# Antibody variants against Autophagy-related protein 8

Target, Autophagy-related protein 8 from Dictyostelium discoideum: MVHVSSFKNDHPLDKRREVAERIRSKYLDRIPVIVEKAPRSDAPDIDKKKYLVPADITVGKFVYEIRKHMTKVSAEKAIYLFVNNTIPPTAALISQIYERYKDEDGFLYITYSGENTFG

Starting antibody Fv, numbered sequentially along each chain: VH: QVQLVQSGAEVKKPGASVKVSCKASGYTFTRYSMNWVRQATGQGLEWMGWIIPDFGFTGYAQKFQGRVTMTRNTSISTAYMELSSLRSEDTAVYYCARMQMPRGSYGDAYWGQGTTVTVSS VL: QSVLTQPPSVSAAPGQKVTISCSGSSSIMRKYPISWYQQLPGTAPKLLIYDNNKRPSGIPDRFSGSKSGTSATLGITGLQTGDEADYYCGTTVPYFSLTLVFGGGTKLTVL

Here is the predicted structure of the unmutated complex.
């Protein structure tokens, strides 16, 4: 079954493309990112899904930021990010991930899951 | 022509929340970010965060993470800043400011008149 | 402690010139343009200078800005009593939890 992002369901492609272009042109060094829970994951929900990420921070630093928006998650609980169903290296820059994996609408879509043995 | 009009002064007790509004006119609200900046009496300017009205993207200063929420209603061109778990040190004037930054500068900058929030027992 | 450092106060007589400095780390000052704001007593700040040395429409040319090395300077000539205000330098940085940075402010007294 094909999973479609809820953000994509809520907003038509032309609008998503227009906004992503505006963000990229007006806010240099920011990457528009959508973070959503993996479809079959029982990981905690996050209270913030839409991020303007500094282009030169690492995936690892971004994981730390996403964890701030999870309620009721213990510090030892591992959270994994997936881009195009692949776990990106923690040392990779978000800008590198963006250029390789950005959607046709100009957003970068990231899913998160709990321990990878569960998801 | 560009005008930002904020809601009136508020008096709150510690532990309460406050929600300040900022109504924009004279420009296309969705095409510019909105910043929130506060200033305690006799103190400097302190950036709290920003919102991009399209889709409501936000960024918050580390000091306010977990206590601040910035939202907007695009149909009435209004931005909101809500600060929870108020303390006496949150007593300040709160400003909304439109700061479009083409090519890494402030370019155009327009400020609301300020909203005084007093937090006292 | 502010990312951008300004003197807490300066003073000069009417008609004189005054400068207000703003300093910061090389990584900030070298990369990002500096803006200046005037805040008259009891009012919201107003943009005086952007992009280091450019004036918005309506700002008289007796206000000037420059940046060299790790220091930026606001210059005010022909001082008037109405220039008595707080002055802030500021910049925008692409950091995750910090976007607008302001100096601590400088109180200008016109004697």
């Amino acid at each position: 079954m094909v999973h479609v992002s809820s953000f994509k369901n809520d907003h038509p492609l032309d609008k998503r493309r227009e906004v992503a272009e505006r963000i990229r042109s007006k806010y240099l060094d920011r990457i528009p990112v959508i973070v959503e829970k993996a479809p079959r994951s029982d990981a905690p929900d996050i209270d913030k899904k839409k991020y303007l990420v500094p282009a030169d921070i690492t995936v690892g630093k971004f994981v730390y930021e996403i964890r701030k928006h999870m309620t009721k998650v213990s510090a030892e609980k591992a959270i994994y990010l997936f881009v195009n169903n692949t776990i990106p290296p923690t040392a990779a820059l978000i800008s590198q991930i963006y250029e390789r994996y950005k959607d046709e609408d100009g957003f970068l879509y990231i899913t998160y899951s709990g321990e990878n043995t569960f998801g | 022509q560009v005008q930002l009009v904020q809601s009136g002064a508020e008096v709150k007790k510690p532990g309460a929340s406050v929600k300040v509004s900022c109504k924009a006119s004279g420009y296309t609200f969705t095409r510019y970010s909105m910043n929130w900046v506060r200033q305690a009496t006799g103190q400097g300017l302190e950036w709290m965060g920003w919102i991009i009205p399209d889709f409501g993207f936000t960024g918050y200063a580390q000091k306010f993470q977990g206590r601040v929420t910035m939202t907007r209603n695009t149909s009435i061109s209004t931005a909101y800043m809500e600060l929870s778990s108020l303390r006496s040190e949150d007593t300040a004037v709160y400003y909304c400011a439109r700061m479009q930054m083409p090519r890494g500068s402030y370019g155009d900058a327009y400020w609301g008149q300020g909203t005084t929030v007093t937090v006292s027992s | 402690q502010s990312v951008l450092t300004q003197p807490p106060s300066v003073s000069a007589a009417p008609g004189q010139k005054v400068t207000i400095s703003c300093s910061g780390s090389s990584s900030i000052m070298r990369k990002y343009p500096i803006s200046w704001y005037q805040q008259l007593p009891g009012t919201a700040p107003k943009l005086l200078i952007y992009d280091n040395n450019k004036r918005p429409s309506g700002i008289p040319d007796r206000f000037s800005g420059s940046k060299s090395g790790t220091s930026a300077t606001l210059g005010i000539t022909g001082l008037q009593t109405g220039d008595e205000a707080d002055y802030y330098c500021g910049t925008t940085v692409p950091y995750f939890s910090l976007t607008l940075v302001f100096g601590g402010g400088t109180k200008l007294t016109v004697l």

All structures and outcomes here were computed, and none was measured in a laboratory.

## The CDR-H2 and CDR-L3 loops

The first variant combined H:F55E, H:F57W and L:F96I, and predicted affinity fell sharply relative to the parent, the best design so far. (H: and L: mark the heavy and light chains; target residues have no prefix.) In CDR-H2, H:F55 had rested against F7, V19 and F107, and H:F57 against I23, Y51 and L52. In CDR-L3, L:F96 had covered P54, I57 and F62. Disturbing these largely nonpolar patches together was probably costly, but the variant could not be placed reliably.

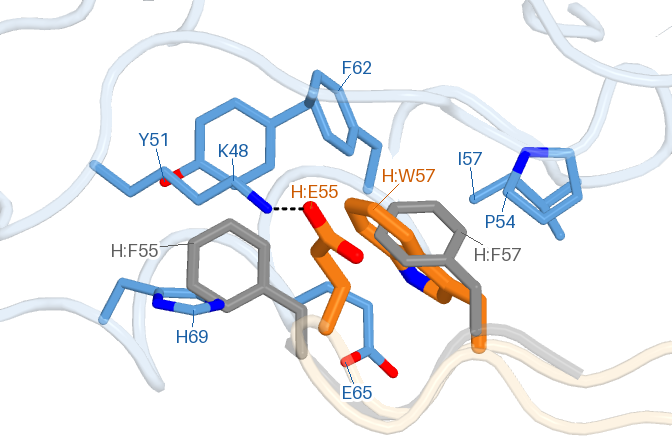
H:F57W and H:F55E are shown near K48, Y51 and F62, with the parent overlaid on the new pose, old side chains gray, new ones orange and target residues blue. Only one of the repeated predictions is pictured each time, with dashes for its possible hydrogen bonds; some don't hold up in repeat predictions, and the text doesn't count them.

With H:R31E, H:F57Q and L:T99Y, the antibody was a far poorer predicted binder. H:R31 had formed a salt bridge with E18, and L:T99 a hydrogen bond with R30. Polar glutamine seemed ill suited to the hydrophobic surroundings of H:F57, although no dependable pose emerged to support that reading.

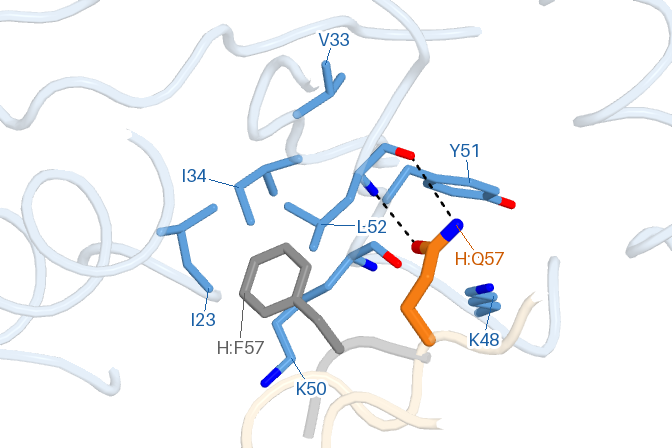
H:F57Q is shown with I23, I34, Y51 and L52.

Pairing H:R31G with L:T99P left predicted affinity about level, and the parent stayed. Glycine in CDR-H1 gave up the E18 salt bridge but kept the backbone hydrogen bond to K26 and removed a positive charge beside R22. Proline lost the bond to R30, which L:V93 and L:L98 now contacted. Gains and losses may have cancelled.

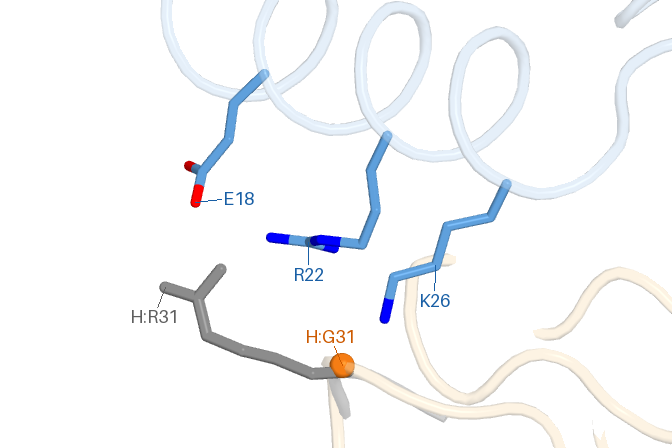
H:R31G is shown beside E18, R22 and K26.

Next came H:D54L, H:F57I and L:P94Y, and the modelled interaction got much weaker. H:D54 had formed salt bridges with K15 and R22, which leucine cannot make. Isoleucine removed the ring at H:57, and tyrosine replaced a proline that had leaned on D29. The new pose was too uncertain to apportion blame.

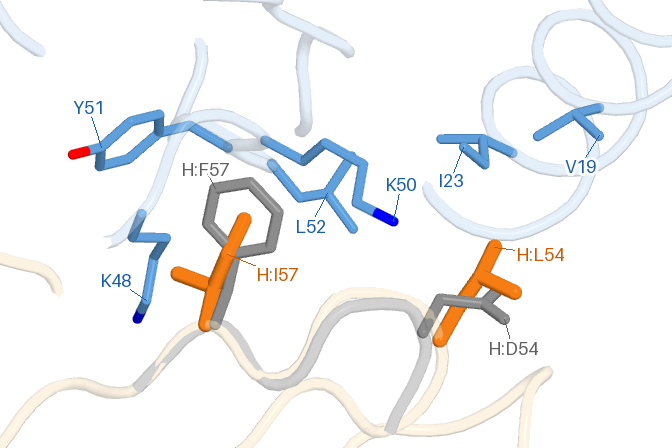
H:F57I and H:D54L appear near V19, I23 and L52, with the parent overlaid on the new pose.

## Along the R22 helix and around R30

H:R31H with L:Y95G was expected to enhance affinity, and this variant became the parent. Histidine lost the E18 salt bridge and kept the K26 backbone bond, but it also lay against R22 and hydrogen-bonded to it. A mostly neutral ring plausibly suited that neighbor better than a like charge did. Glycine at L:95 preserved the backbone bond to R30 while the contacts around it shifted: L:F96 bonded to R30 through its backbone, L:L98 settled against Y27 and R30, and L:T99 let go of R30. Either edit could have supplied the gain.

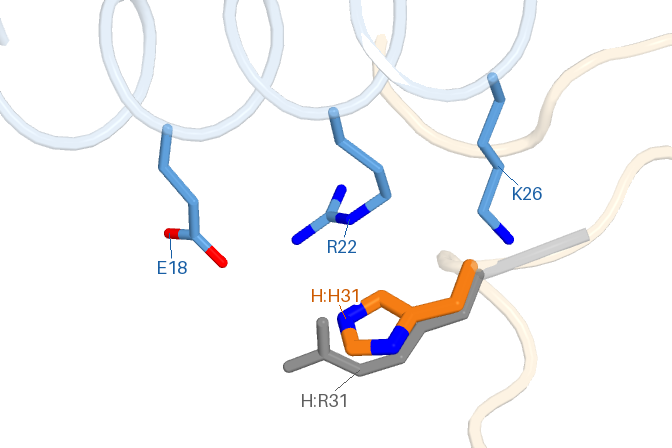
H:R31H is drawn with E18, R22 and K26.

H:F55L and H:M99I together made little difference to predicted affinity and were not kept. Leucine retained F7, H11, V19 and the backbone bond to K50, though it no longer reached K15, R16 or F107. A smaller hydrophobic side chain apparently sufficed. Neither residue at H:99, in CDR-H3, made a lasting target contact.

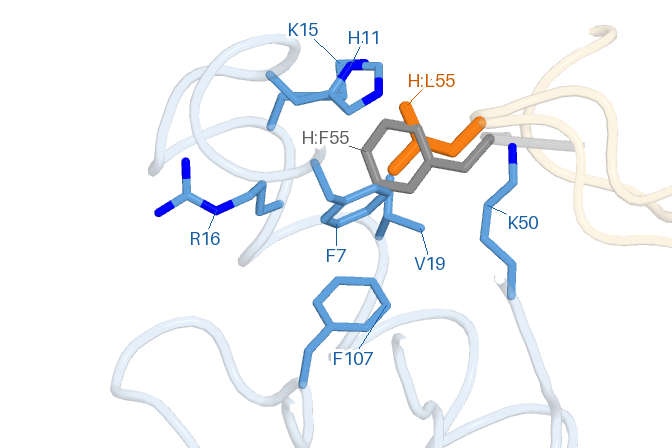
H:F55L is shown among F7, H11, V19 and F107.

A variant carrying H:G56A, L:K31R and L:P94S was a slightly better predicted binder and became the parent. The new arginine in CDR-L1 formed a salt bridge with D29, and neighboring L:Y32 gained a hydrogen bond there. Serine at L:94 hydrogen-bonded to R30, where the parent's proline had no stable contact. Alanine at H:56, like glycine, only grazed K50. The added polar contacts may have helped, but no edit was tested alone.

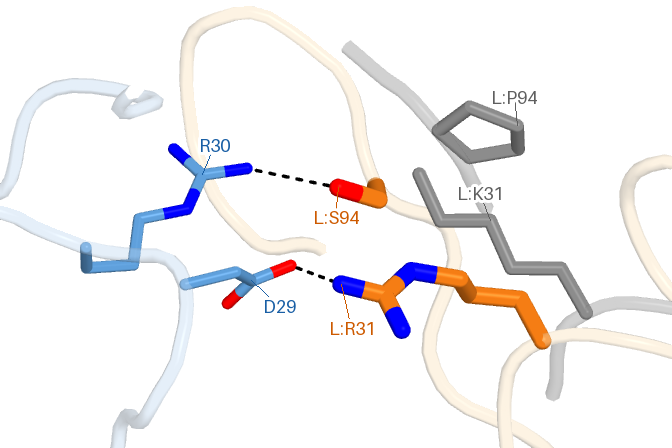
L:K31R and L:P94S are shown with D29 and R30.

## Around the K50–P54 strand and neighboring helices

H:F57N alone caused a large decrease in predicted affinity. Phenylalanine had lain against I23, K50, Y51, L52 and F107, whereas asparagine kept only K50. Nearby, H:W50 lost L52 and H:D54 lost its salt bridge to K15. A small polar amide probably could neither fill this hydrophobic site nor hold the surrounding loop against the target.

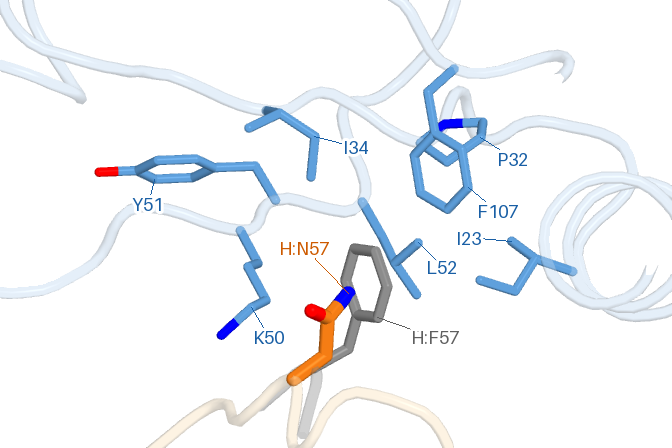
H:F57N is drawn among I23, K50, Y51, L52 and F107.

After H:H31E, the modelled interaction was about as strong as before, so histidine stayed. Glutamate lost the hydrogen bond to R22 but still rested on that residue and kept the K26 backbone bond. H:T30 gained a backbone bond to R22, perhaps compensating. Placing an opposite charge beside the arginine produced no salt bridge.

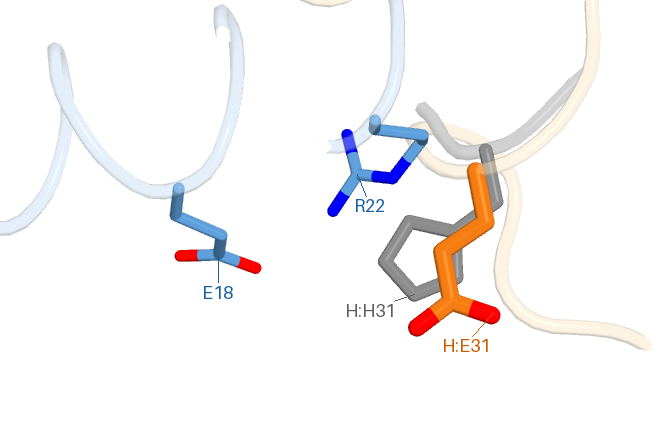
H:H31E appears beside E18 and R22.

The single edit L:F96Q gave a much poorer predicted binder. The ring had contacted Y51, P54, I57, F62 and E65, with its backbone bonded to R30. Glutamine merely brushed P54, and L:R31 and L:Y32 lost their hold on D29. New hydrogen bonds from H:S33 and L:S94 did not make up the difference, suggesting that the ring had anchored the light chain.

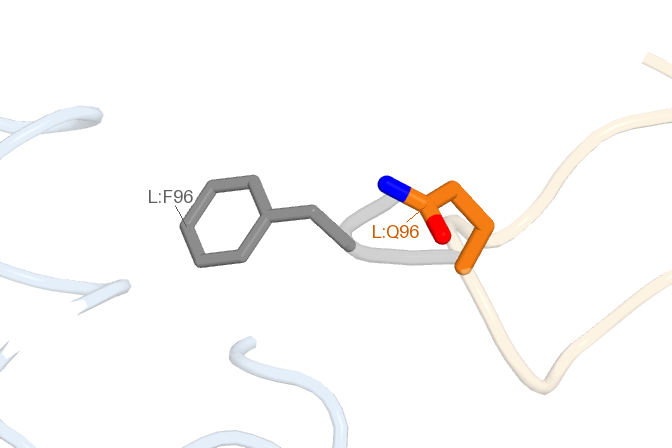
L:F96Q is shown with the parent overlaid on the new pose and no target residue near enough to draw.

Predicted affinity increased with L:S97I, which was carried forward. Serine and isoleucine both only skimmed R30 and K48, and the D29 contacts of L:R31 and L:Y32 disappeared, so the contacts did not explain the gain. One possibility was that a side chain branched at its beta carbon steadied the loop next to L:F96.

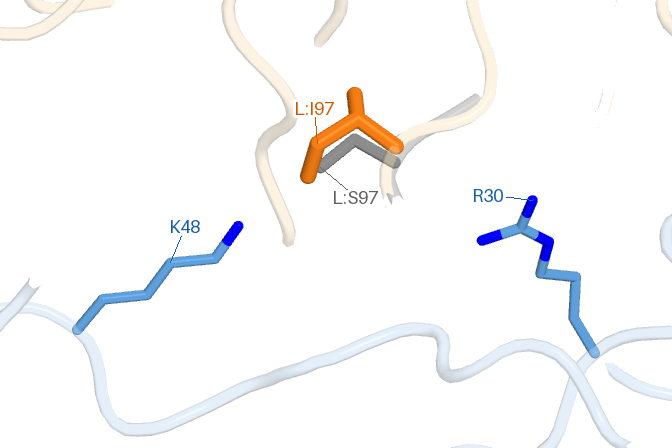
L:S97I is shown near R30 and K48.

H:Y106R plus L:I97T left the modelled interaction essentially unchanged, and neither edit was adopted. Arginine lost the tyrosine's marginal contact with K26, while threonine still grazed R30. Threonine is also beta-branched, which fitted the idea that shape mattered at L:97, although the accompanying edit clouded the comparison.

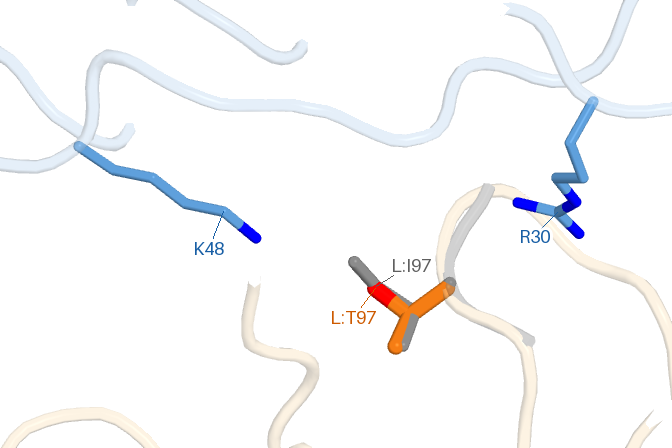
L:I97T is drawn with R30 and K48.

Together, H:D54N, H:G59W and L:F96Q were expected to reduce affinity greatly. Asparagine removed the charge that had paired with K15 and R22, and tryptophan added bulk where glycine had just reached K48. No trustworthy pose was obtained. Because L:F96Q had been very damaging alone, the result said little about its companions.

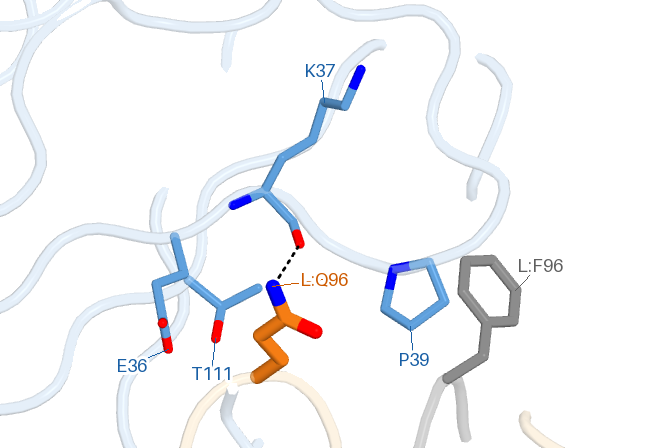
L:F96Q appears near E36, K37, P39 and T111, with the parent overlaid on the new pose.

## Around Y27 and the CDR-H2 loop

Predicted affinity held steady with H:S33A, and the parent was retained. Both side chains at this CDR-H1 position lay at the edge of Y27, so the hydroxyl seemed dispensable. Elsewhere, H:P102 gained contact with K26, while H:M101 lost Y27 and L:S94 lost its bond to R30.

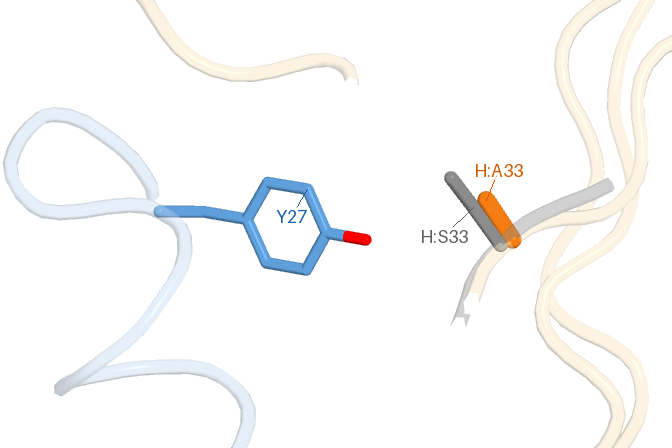
H:S33A is shown beside Y27.

The modelled interaction became far weaker with H:W50E and H:A56L. Glutamate exchanged the tryptophan's packing against L52 for a salt bridge with R30, while L:S94 and L:G95 lost their hydrogen bonds to that arginine. Leucine at H:56 still scarcely met K50. The new charge may have drawn R30 away from CDR-L3 while leaving L52 less covered, though the bulkier leucine could also have contributed.

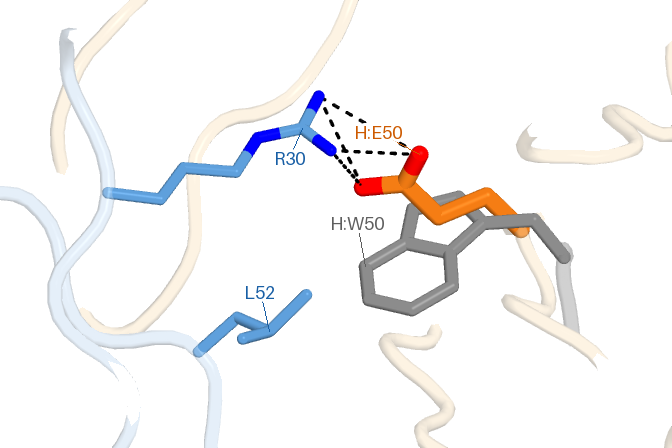
H:W50E is drawn with R30 and L52.

Combining H:F55L with H:Y106P produced a comparable predicted binder, which did not replace the parent. Leucine again held F7, H11, V19 and the K50 backbone bond, this time with K15 as well. Proline gave up only a glancing contact with K26. This supported the view that H:55 did not need an aromatic ring.

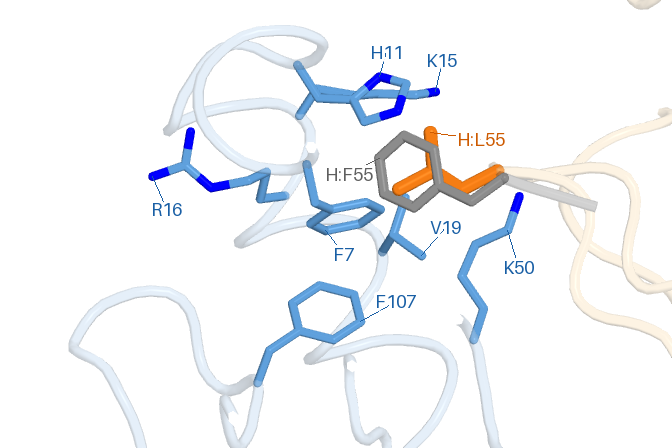
H:F55L appears among F7, H11, K15 and V19.

With H:I52L, H:F55I and H:Y106F, predicted affinity decreased. Leucine at H:52 kept Y27 and added I23. Isoleucine at H:55 kept F7, H11, V19 and F107 but lost K15 and R16, and H:F106 made no persistent contact. Leucine at H:55 had tolerated similar losses, so the contacts offered no clear explanation. Altered branching at H:52 or H:55 may have strained the loop.

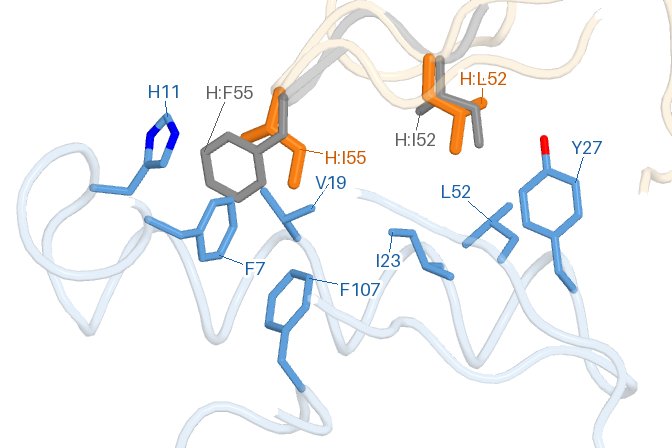
H:F55I and H:I52L are shown with F7, V19, I23 and Y27.

## CDR-L3 and the heavy-chain rim

H:A56D, H:T58D and L:F96H made a far poorer predicted binder. H:A56 had sat near K50 and H:T58 had made a backbone bond to K48, so the aspartates might have found partners, but the pose was too uncertain to tell. Histidine is smaller and more polar than phenylalanine and may have suited the I57 and F62 patch poorly, as glutamine had.

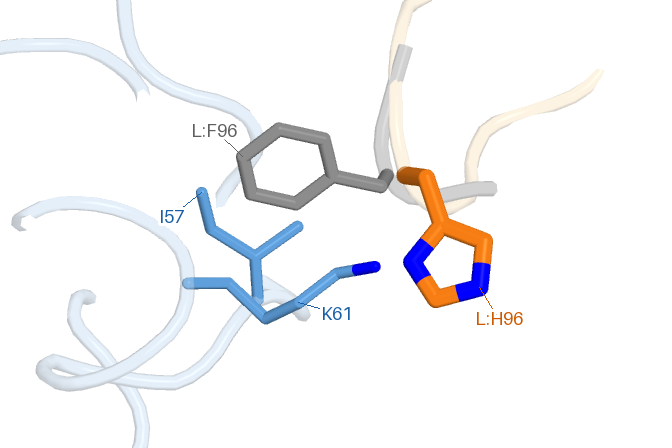
L:F96H appears near I57 and K61, with the parent overlaid on the new pose.

For the variant with H:H31Y, H:R103W and L:S94W, predicted affinity dropped steeply. Tyrosine stayed against R22 but lost the hydrogen bond to it. Tryptophan at H:103 lost the arginine's packing against L28. At L:94, tryptophan traded the R30 hydrogen bond for faint contacts with D29 and R30, and L:L98 left Y27. The larger rings seemed to fit poorly, although their effects could not be separated.

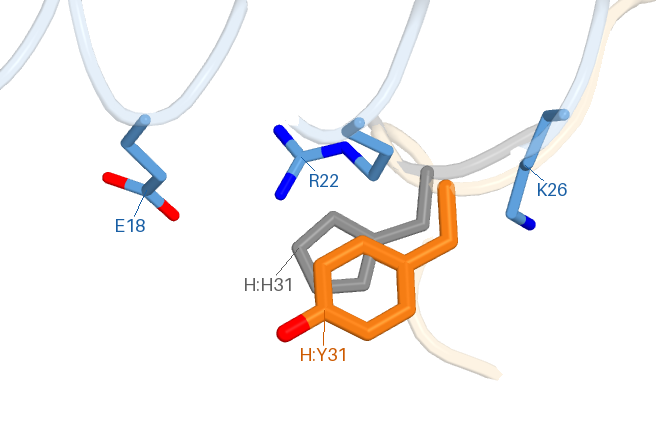
H:H31Y is drawn beside E18, R22 and K26.

## The whole interface

The best design was the L:S97I variant, which also carried H:R31H, H:G56A, L:K31R, L:P94S and L:Y95G. It was a far better predicted binder than the starting antibody.

Its sequence: VH: QVQLVQSGAEVKKPGASVKVSCKASGYTFTHYSMNWVRQATGQGLEWMGWIIPDFAFTGYAQKFQGRVTMTRNTSISTAYMELSSLRSEDTAVYYCARMQMPRGSYGDAYWGQGTTVTVSS VL: QSVLTQPPSVSAAPGQKVTISCSGSSSIMRRYPISWYQQLPGTAPKLLIYDNNKRPSGIPDRFSGSKSGTSATLGITGLQTGDEADYYCGTTVSGFILTLVFGGGTKLTVL

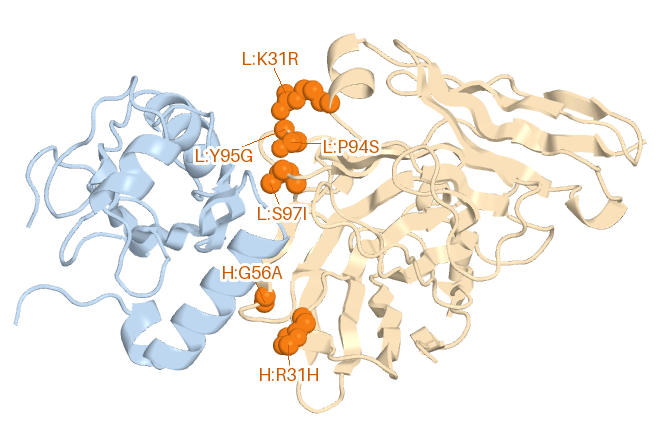
The final complex is shown with the target pale blue, the binder pale orange and side chains that differ from the start as orange spheres.

Above all, the predictions favored phenylalanine at H:57, against I23, Y51, L52 and F107, and at L:96, against P54, I57 and F62. A polar amide at either position was enough to cut predicted affinity sharply. H:55 accepted phenylalanine or leucine against F7 and V19. The predictions also favored keeping H:W50 on L52 and the negative charge of H:D54 by K15 and R22, although that evidence came only from combined edits.

Around this core, the favored designs had histidine or glutamate at H:31 beside R22, small residues at L:94 and L:95 hydrogen-bonding to R30, and a beta-branched residue at L:97. H:33, H:99 and H:106 appeared tolerant of change. The predictions argued against trading hydrophobic packing for polar or charged groups, even when a salt bridge formed, and against placing bulky aromatics at H:31, H:103 and L:94 together.